# Substitutions in an antibody Fv against a Streptosporangiaceae ATP-binding protein

The target is an ATP-binding protein from Streptosporangiaceae, or one domain of it.

Target sequence: MIAFQESWPITGDLPRLRRAVRRYAAAAGLAGQRLERVVLAVHEALANVVEHGGATGTLLLTRTGSDLVIDVTDVRGTLSAAHLPDRPPPRPERLDEGMGLWLIGRLVDAAAVDQRPGCSRIRLRMRLPAAPSAG

Starting Fv, numbered sequentially along each chain: VH: QVQLVQSGAEVKKPGSSVKVSCKVSGGDFKFDTINWVRQAPGQGLEWMGRIIATNGRTNYAQKFQGRVTITADESTSTAYMELSSLRSEDTAVYYCARGVVGKPMDIWGQGTMVTVSS VL: DIQMTQSPSSLSASVGDRVTITCQASQDINKFLNWYQHKPGKAPNLLISDASTLQTGVPSRFSGSGSGTHFTFTISSLQPEDIATYYCQHFSYRPPLTFGQGTKLEIK

In silico complex, binder last:
């Protein structure tokens, strides 16, 4: 049983944050490629906060009924479209070479950036499998 | 069950401007990319441009660069396409179409007929 | 800009026939290609994304294949309701996200 919502401060220890995401998403019912995709998407989002945000942000994991929603927030609001390319990489088969919002959007069910003064947020959404008793 | 509802038909004179609206309902507008596509009589589909709703970034086809402006109002979940310096060849049905970043345009508005005549 | 060229421009076929439409991109677009069906008086309808992925609710007689610069759209057994104009479109990074010129399909 996992918490309805779980929050983590963003630090440079990305492997630790990825393990937290993997554990939470797996407990929520994601498996296989969908699990690996969400972990990779969150890694890209976290890397952008660490590289370009310059400050501690927040990783928020939420179960909203049938969805897993993941928010990566940079509390200084310094993320921009220039840091999150909205185009495929030159070599799409190599996902480790500069992913952006385009690749994040290919990995998850939906992705968006919400940028306001003093806060930038990357929101990811994954549909969860139906509960066993739902049929 | 996302739906896109466009503003009604318009008749315009050459040299004027038209602004077509596209209201998105039943979804979360923050995730949306709104594209504009037109079809002139007897012609094929022509992509005009898009806006990524959450950050306002736009891309326009070169043919329309300088004449088209695409905007979005997050508070009303509405995108707009304004085409200026209208000519008779701009007579067309104008569609808005929704996708999310990295994904195809899967939901379309009903279309807005714009007629440019003197 | 990436140019999309469809062949043929128009096509007549009988109910039950196999119909094939091709699309060429002027640059490598991987598999980032869509197929749309457009009937008069209606909005375009997405049938296939990513060259071969059939959209929910689309009959299995529709299929697509290809990658790189050459793509094929097939209707395995033509039905009367398939009268429409069919468009390919790339949706790779490089705007404009151009459409092919269209293939008008008629039933004999």
């Amino acid at each position: 049983m996992i918490a309805f919502q779980e929050s983590w401060p963003i630090t440079g220890d990305l492997p630790r944050l990825r393990r937290a995401v993997r554990r939470y998403a797996a407990a929520a019912g994601l498996a296989g490629q969908r699990l690996e995709r969400v972990v990779l998407a969150v890694h890209e989002a976290l890397a952008n906060v660490v590289e370009h945000g310059g400050a501690t942000g927040t990783l928020l994991l939420t179960r909203t009924g049938s969805d897993l929603v993941i928010d990566v927030t940079d509390v200084r609001g310094t993320l921009s479209a220039a840091h999150l390319p909205d185009r495929p990489p030159p070599r799409p088969e190599r996902l480790d070479e500069g992913m952006g919002l385009w690749l994040i959007g290919r990995l998850v069910d939906a992705a968006a950036v919400d940028q306001r003064p003093g806060c930038s947020r990357i929101r990811l959404r994954m549909r969860l499998p139906a509960a066993p008793s739902a049929g | 069950q996302v739906q896109l509802v466009q503003s009604g038909a318009e008749v315009k004179k050459p040299g004027s401007s038209v602004k077509v609206s596209c209201k998105v309902s039943g979804g979360d507008f923050k995730f949306d990319t709104i594209n504009w596509v037109r079809q002139a009589p007897g012609q094929g589909l022509e992509w005009m441009g898009r806006i990524i709703a959450t950050n306002g970034r736009t891309n326009y086809a070169q043919k329309f660069q300088g004449r088209v402006t695409i905007t979005a109002d997050e508070s009303t979940s509405t995108a707009y396409m304004e085409l200026s310096s209208l000519r008779s060849e701009d007579t067309a049905v104008y569609y808005c179409a929704r996708g999310v970043v990295g994904k195809p345009m899967d939901i379309w508005g009903q279309g807005t007929m714009v007629t440019v005549s003197s | 800009d990436i140019q999309m060229t469809q062949s043929p421009s128009s096509l007549s076929a009988s109910v039950g026939d196999r119909v094939t439409i091709t699309c060429q991109a002027s640059q490598d677009i991987n598999k980032f290609l869509n197929w749309y069906q457009h009937k008069p008086g209606k909005a375009p309808n997405l049938l296939i994304s990513d060259a071969s992925t059939l959209q929910t609710g689309v009959p299995s007689r529709f299929s697509g294949s290809g990658s790189g610069t050459h793509f094929t759209f097939t209707i395995s057994s033509l039905q009367p309701e398939d009268i429409a104009t069919y468009y390919c479109q790339h949706f790779s990074y490089r705007p404009p996200l151009t459409f092919g010129q269209g293939t008008k399909l008629e039933i004999k």

All structures and binding outcomes described here are computed rather than measured.

## Light F91L

Light F91L, in CDR-L3, is predicted to impair binding. The original phenylalanine only grazes target R106, and the leucine candidate has no reliable placement on the target. So marginal a contact does not explain the loss; the ring may instead support the surrounding loops.

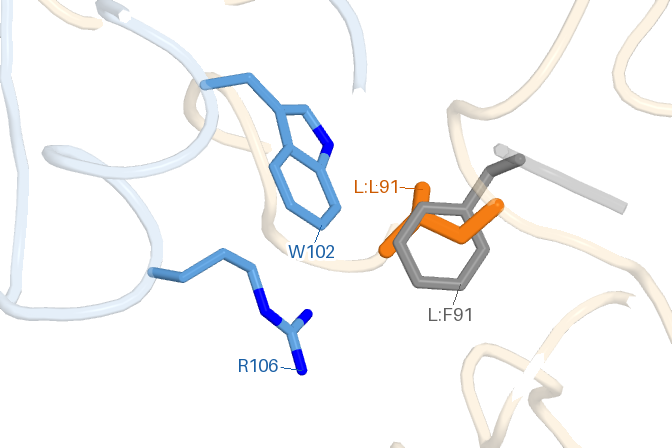
Light F91L beside target W102 and R106, with the old side chain gray, the new one orange and target residues blue. In every panel, a dashed line is a polar contact in that particular model; some don't hold up in repeat predictions, and the text doesn't count them.

## Heavy R57K

With heavy R57K, in CDR-H2, predicted binding is essentially unchanged. Arginine packs against target D86 and forms a salt bridge with it, whereas lysine lies near the like-charged target R87. Light F32 also loses contact with target R106. The D86 salt bridge therefore appears dispensable. The parent sequence is retained.

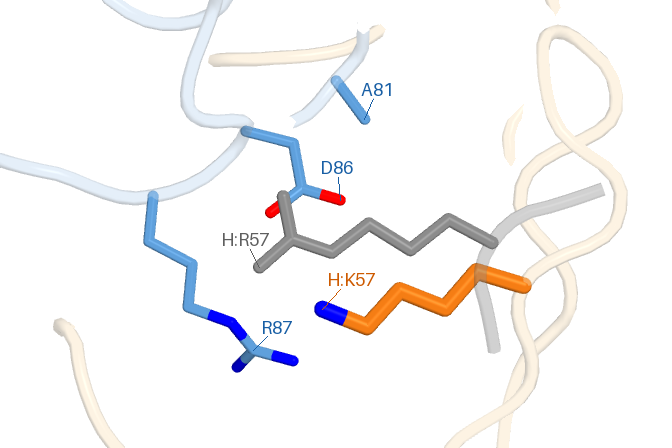
Heavy R57K with target A81, D86 and R87.

## Heavy G102D

Heavy G102D, in CDR-H3, is computed to be unfavorable. The glycine hydrogen-bonds through its backbone to R106, on a target helix, and with aspartate the pose becomes uncertain. Although a carboxylate could in principle pair with arginine, this close backbone approach may leave no room for one.

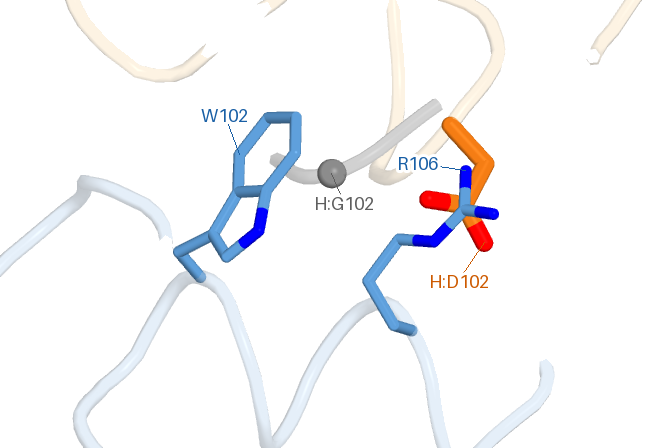
Heavy G102D laid onto the parent pose, with target W102 and R106.

## Light Y93T

Predicted binding is reduced by light Y93T, in CDR-L3. Tyrosine rests against target R87 and P88, while the threonine candidate yields no dependable complex. A short, branched side chain probably cannot replace the reach and flat surface of the ring.

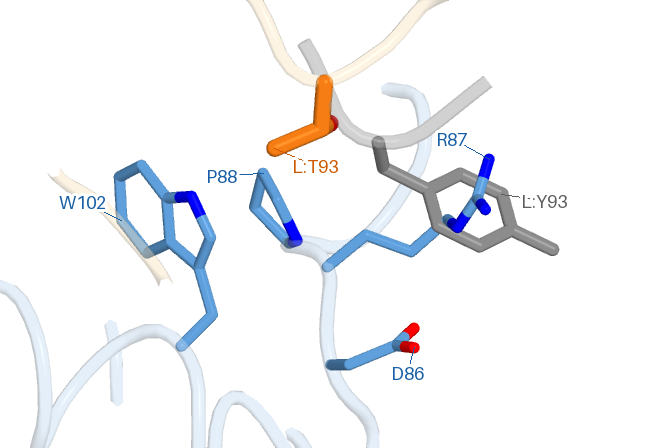
Light Y93T with target D86, R87, P88 and W102.

## Heavy F31L

Heavy F31L, in CDR-H1, reduces predicted binding. Phenylalanine covers target strand residues A110, A111, A112 and R123; with leucine, the model cannot place the Fv confidently. Small alanine side chains offer a shallow surface that likely suits a flat ring, so hydrophobicity alone seems insufficient.

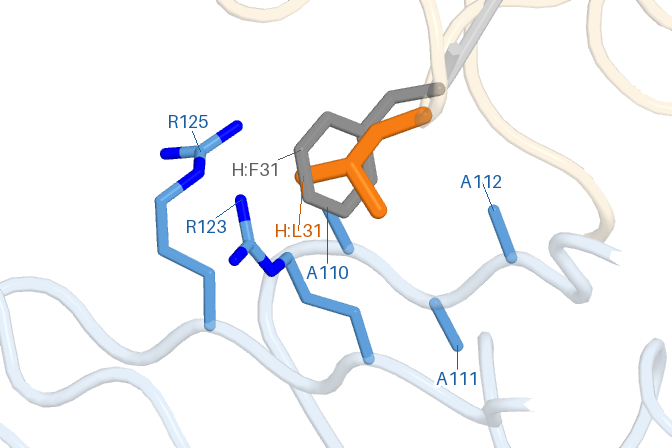
Heavy F31L with target A110, A111, A112, R123 and R125.

## Heavy G102L

Heavy G102L is predicted to impair binding. The parent's backbone hydrogen bond to target R106 gives way to an ill-defined pose. Since nonpolar leucine and charged aspartate are both unfavorable, the likely constraint is space or a backbone conformation that favors glycine.

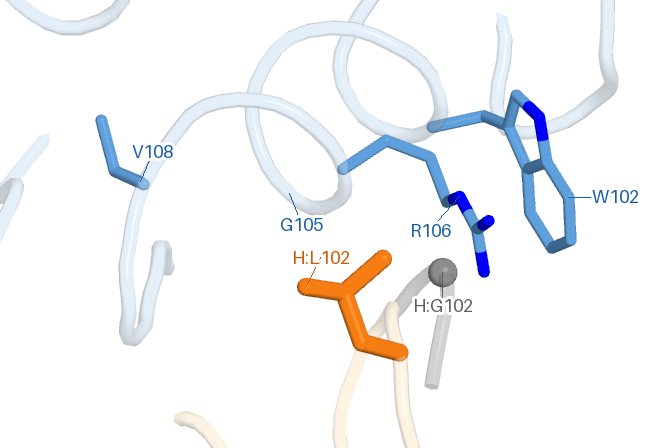
Heavy G102L laid onto the parent pose, with target W102, G105, R106 and V108.

## Light S92G

Light S92G, in CDR-L3, is predicted to improve binding. Neither residue makes much contact: serine brushes target P88, and glycine brushes target W102. However, neighboring light Y93 gains packing against target M99 and W102, while heavy I52 and R57 lose their contacts with target D86, including the salt bridge. Glycine may let the loop settle its tyrosine against the hydrophobic face of the helix. This candidate becomes the parent sequence.

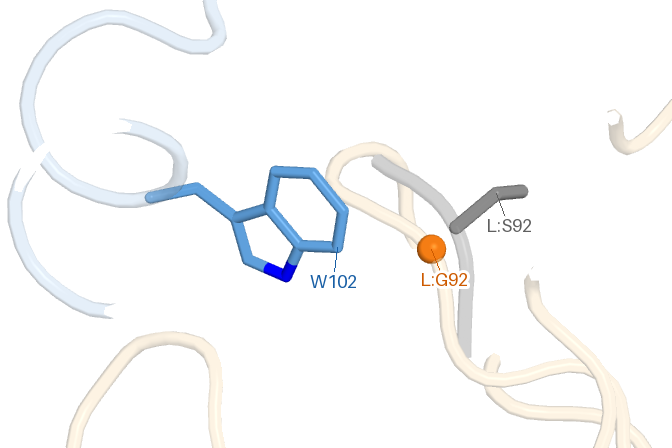
Light S92G near target W102, with the previous binder laid onto the new pose.

## Heavy F31W

Predicted binding is greatly reduced with heavy F31W. In the current parent, phenylalanine packs against target A110, A111, A112, R123 and R125, but the tryptophan candidate has no trustworthy pose. Together with the leucine result, this suggests a site sensitive to both size and shape, where the larger indole fits poorly.

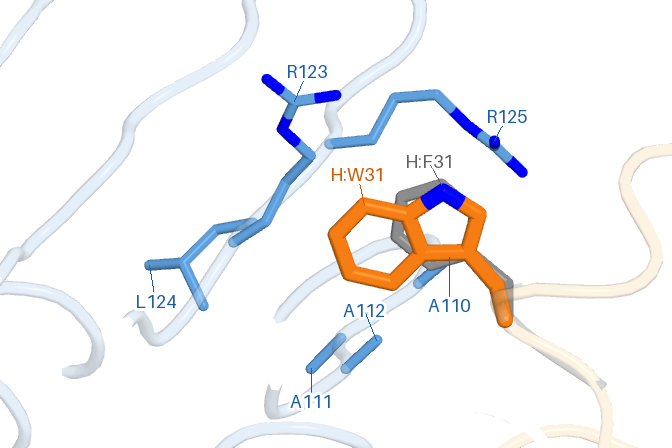
Heavy F31W laid onto the parent pose, with target A110, A111, A112, R123, L124 and R125.

## Light F91K

Light F91K is computed to be strongly unfavorable. The phenylalanine now makes only glancing contact with target W102, and lysine leaves the binding orientation unresolved. As with leucine, loss of the ring may disturb loop packing, and a positive charge near target R106 could add a further penalty.

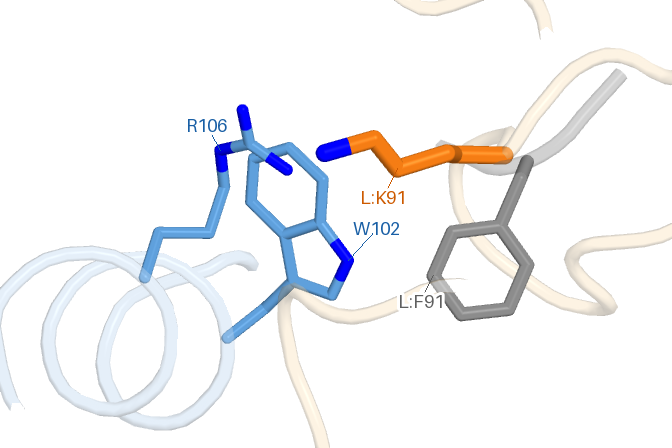
Light F91K laid onto the parent pose, with target W102 and R106.

## Heavy T54S

With heavy T54S, in CDR-H2, predicted binding is improved. Both threonine and serine hydrogen-bond to the backbone of V113, on a target strand, so the contacts do not account for the gain. Removing the methyl group may ease the fit while preserving the hydroxyl. The substitution joins light S92G in the parent sequence.

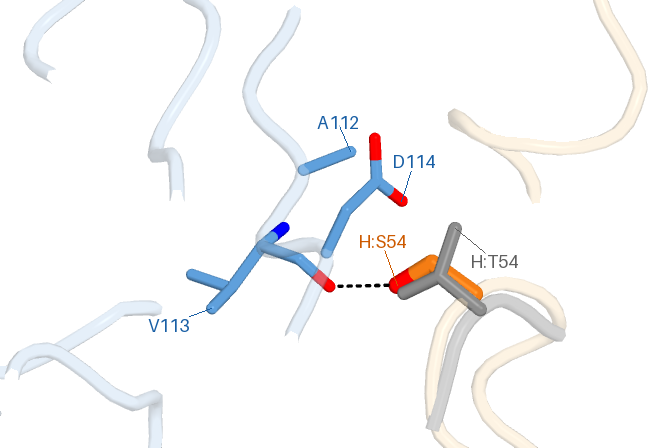
Heavy T54S with target A112, V113 and D114, the previous binder being laid onto the new pose.

## Heavy G102T

Heavy G102T is predicted to impair binding severely. Glycine still makes its backbone hydrogen bond to target R106 in the parent, whereas no convincing complex emerges with threonine. Even a modest side chain appears too much here, and branching next to the backbone may further restrict the loop.

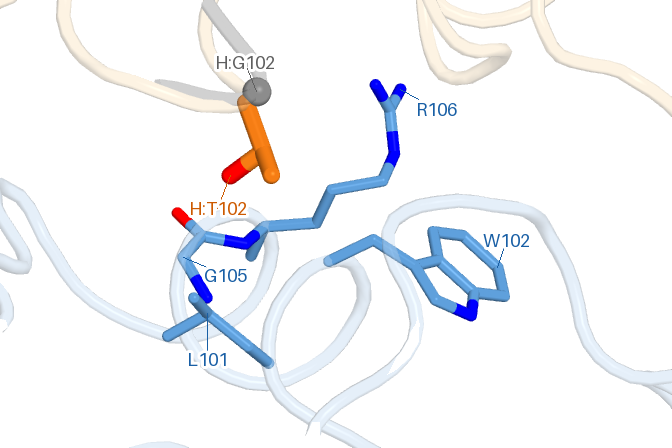
Heavy G102T with target L101, W102, G105 and R106.

## Light F32Y

Light F32Y, in CDR-L1, leaves predicted binding about the same. Phenylalanine packs against target W102 and R106, while tyrosine keeps only the W102 contact. Elsewhere, heavy K30 no longer sits close to the like-charged target R121. The aromatic contact with W102 may be what matters most, and the hydroxyl brings no evident benefit. The parent keeps phenylalanine.

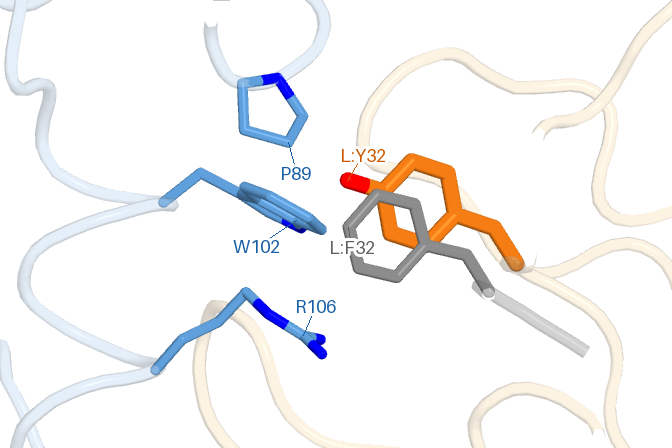
Light F32Y with target P89, W102 and R106.

## Heavy G102E

Heavy G102E sharply reduces predicted binding. No credible pose replaces the one in which glycine hydrogen-bonds to target R106. Glutamate has more reach than aspartate, yet it too is unfavorable, consistent with a position that accommodates side chains poorly whatever their chemistry.

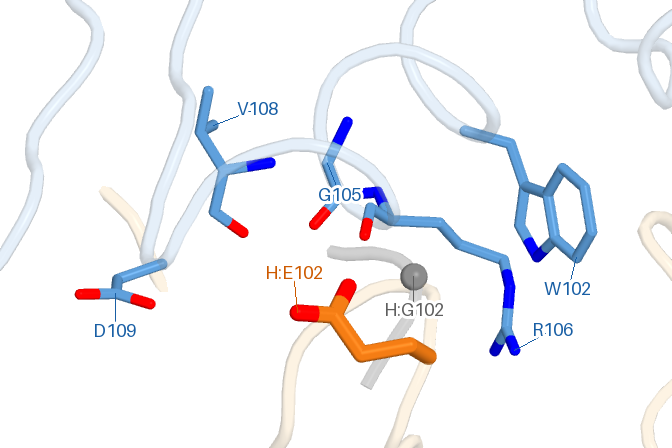
Heavy G102E laid onto the parent pose, with target W102, G105, R106, V108 and D109.

## Light Y93W

Predicted binding is effectively unchanged by light Y93W. Tyrosine contacts target P88 and W102 in the current parent; tryptophan spreads over target L95, G98, M99 and W102, and heavy V101 gains packing against W102. The broader contact brings no computed advantage. Given the threonine result, an aromatic ring seems to matter more than which ring it is. Tyrosine is retained.

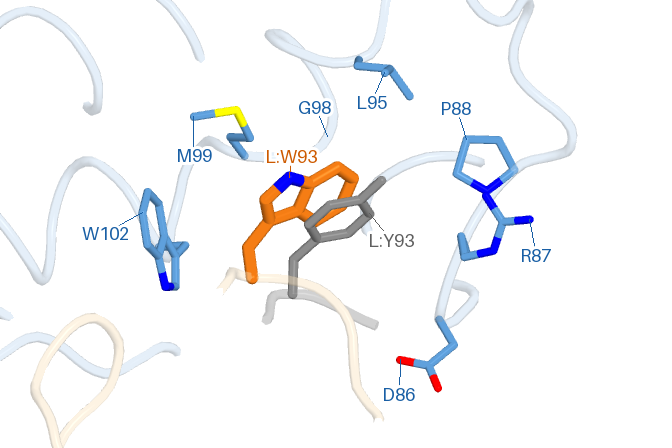
Light Y93W with target D86, R87, P88, L95, G98, M99 and W102.

## Heavy V100L

Heavy V100L, in CDR-H3, is computed to be favorable. Valine packs against target A110, whereas leucine only skims target D109, and nearby heavy K103 gains packing against D109. Because leucine itself makes less contact, the benefit is plausibly indirect, through adjustment of the loop at the start of the target strand. The substitution is carried forward.

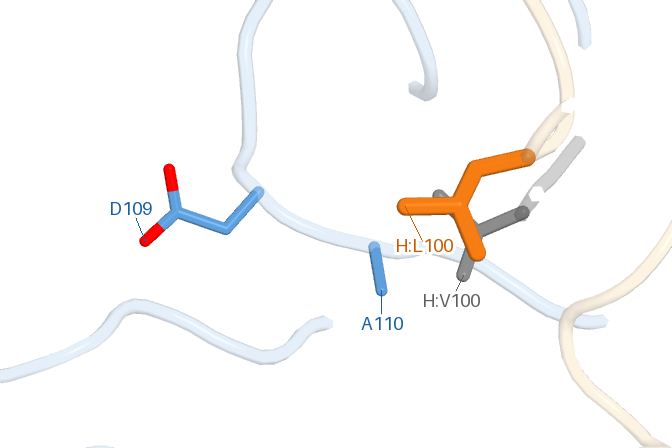
Heavy V100L with target D109 and A110.

## Heavy K30E

Heavy K30E, in CDR-H1, improves predicted binding. Lysine makes little more than passing contact with target A112, while glutamate forms salt bridges with target R121 and R123. The pose also shifts: heavy D28 gains a salt bridge with target R125, heavy N55 hydrogen-bonds to target D96, and heavy R57 approaches the like-charged target R94. Matching the charge of this arginine-rich strand is the likely driver, though the other rearrangements may contribute. The substitution is kept.

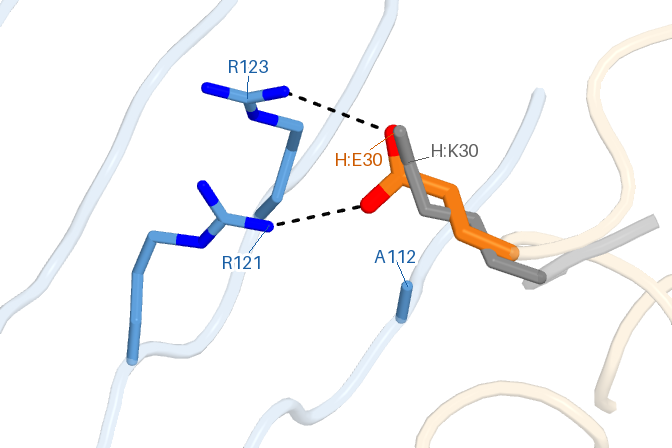
Heavy K30E with target A112, R121 and R123.

## The resulting design

The best design overall combines heavy K30E + T54S + V100L with light S92G. Its predicted binding is greatly improved over the starting Fv, and its interface is modelled with confidence.

Final sequence: VH: QVQLVQSGAEVKKPGSSVKVSCKVSGGDFEFDTINWVRQAPGQGLEWMGRIIASNGRTNYAQKFQGRVTITADESTSTAYMELSSLRSEDTAVYYCARGLVGKPMDIWGQGTMVTVSS VL: DIQMTQSPSSLSASVGDRVTITCQASQDINKFLNWYQHKPGKAPNLLISDASTLQTGVPSRFSGSGSGTHFTFTISSLQPEDIATYYCQHFGYRPPLTFGQGTKLEIK

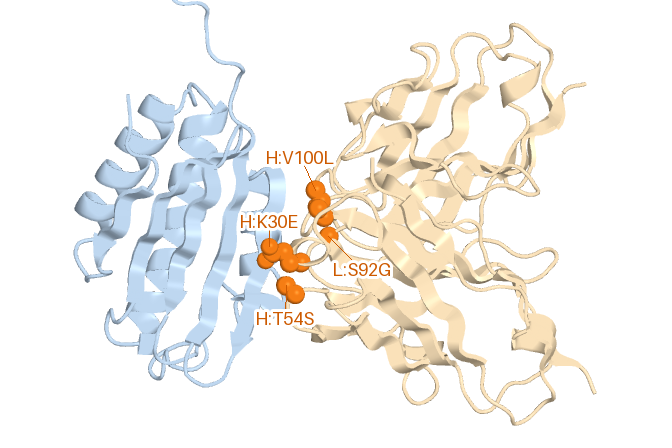
The final complex, with the target pale blue, the binder pale orange and side chains that differ from the start as orange spheres.

## What the predictions favor against this target

On the target strands, the predictions favor acidic residues facing the arginines: heavy E30 pairs with R121 and R123, and heavy D28 with R125. Heavy 31 is best left as phenylalanine, lying across target A110 to A112. A small hydroxyl side chain at heavy 54 reaches the target V113 backbone, with serine preferred to threonine.

On the target helix, they favor aromatic packing around W102, from phenylalanine or tyrosine at light 32 and tyrosine or tryptophan at light 93, with glycine at light 92. Target R106 pairs with light D50 and hydrogen-bonds to the backbone of heavy G102. In the same heavy loop, leucine is preferred at position 100, V101 packs against target L101, and K103 hydrogen-bonds to the backbone of target G105 and V108. Heavy N55 and R57 engage the acidic D96/E97 patch of the target, although their contribution to the final pose is not tested separately.

The predictions argue against adding a side chain at heavy 102, replacing the phenylalanine at heavy 31 or light 91, shortening light 93 to threonine, or keeping a positive charge at heavy 30. Extra contact alone does not ensure better predicted binding; matched charge and local fit appear to count for more.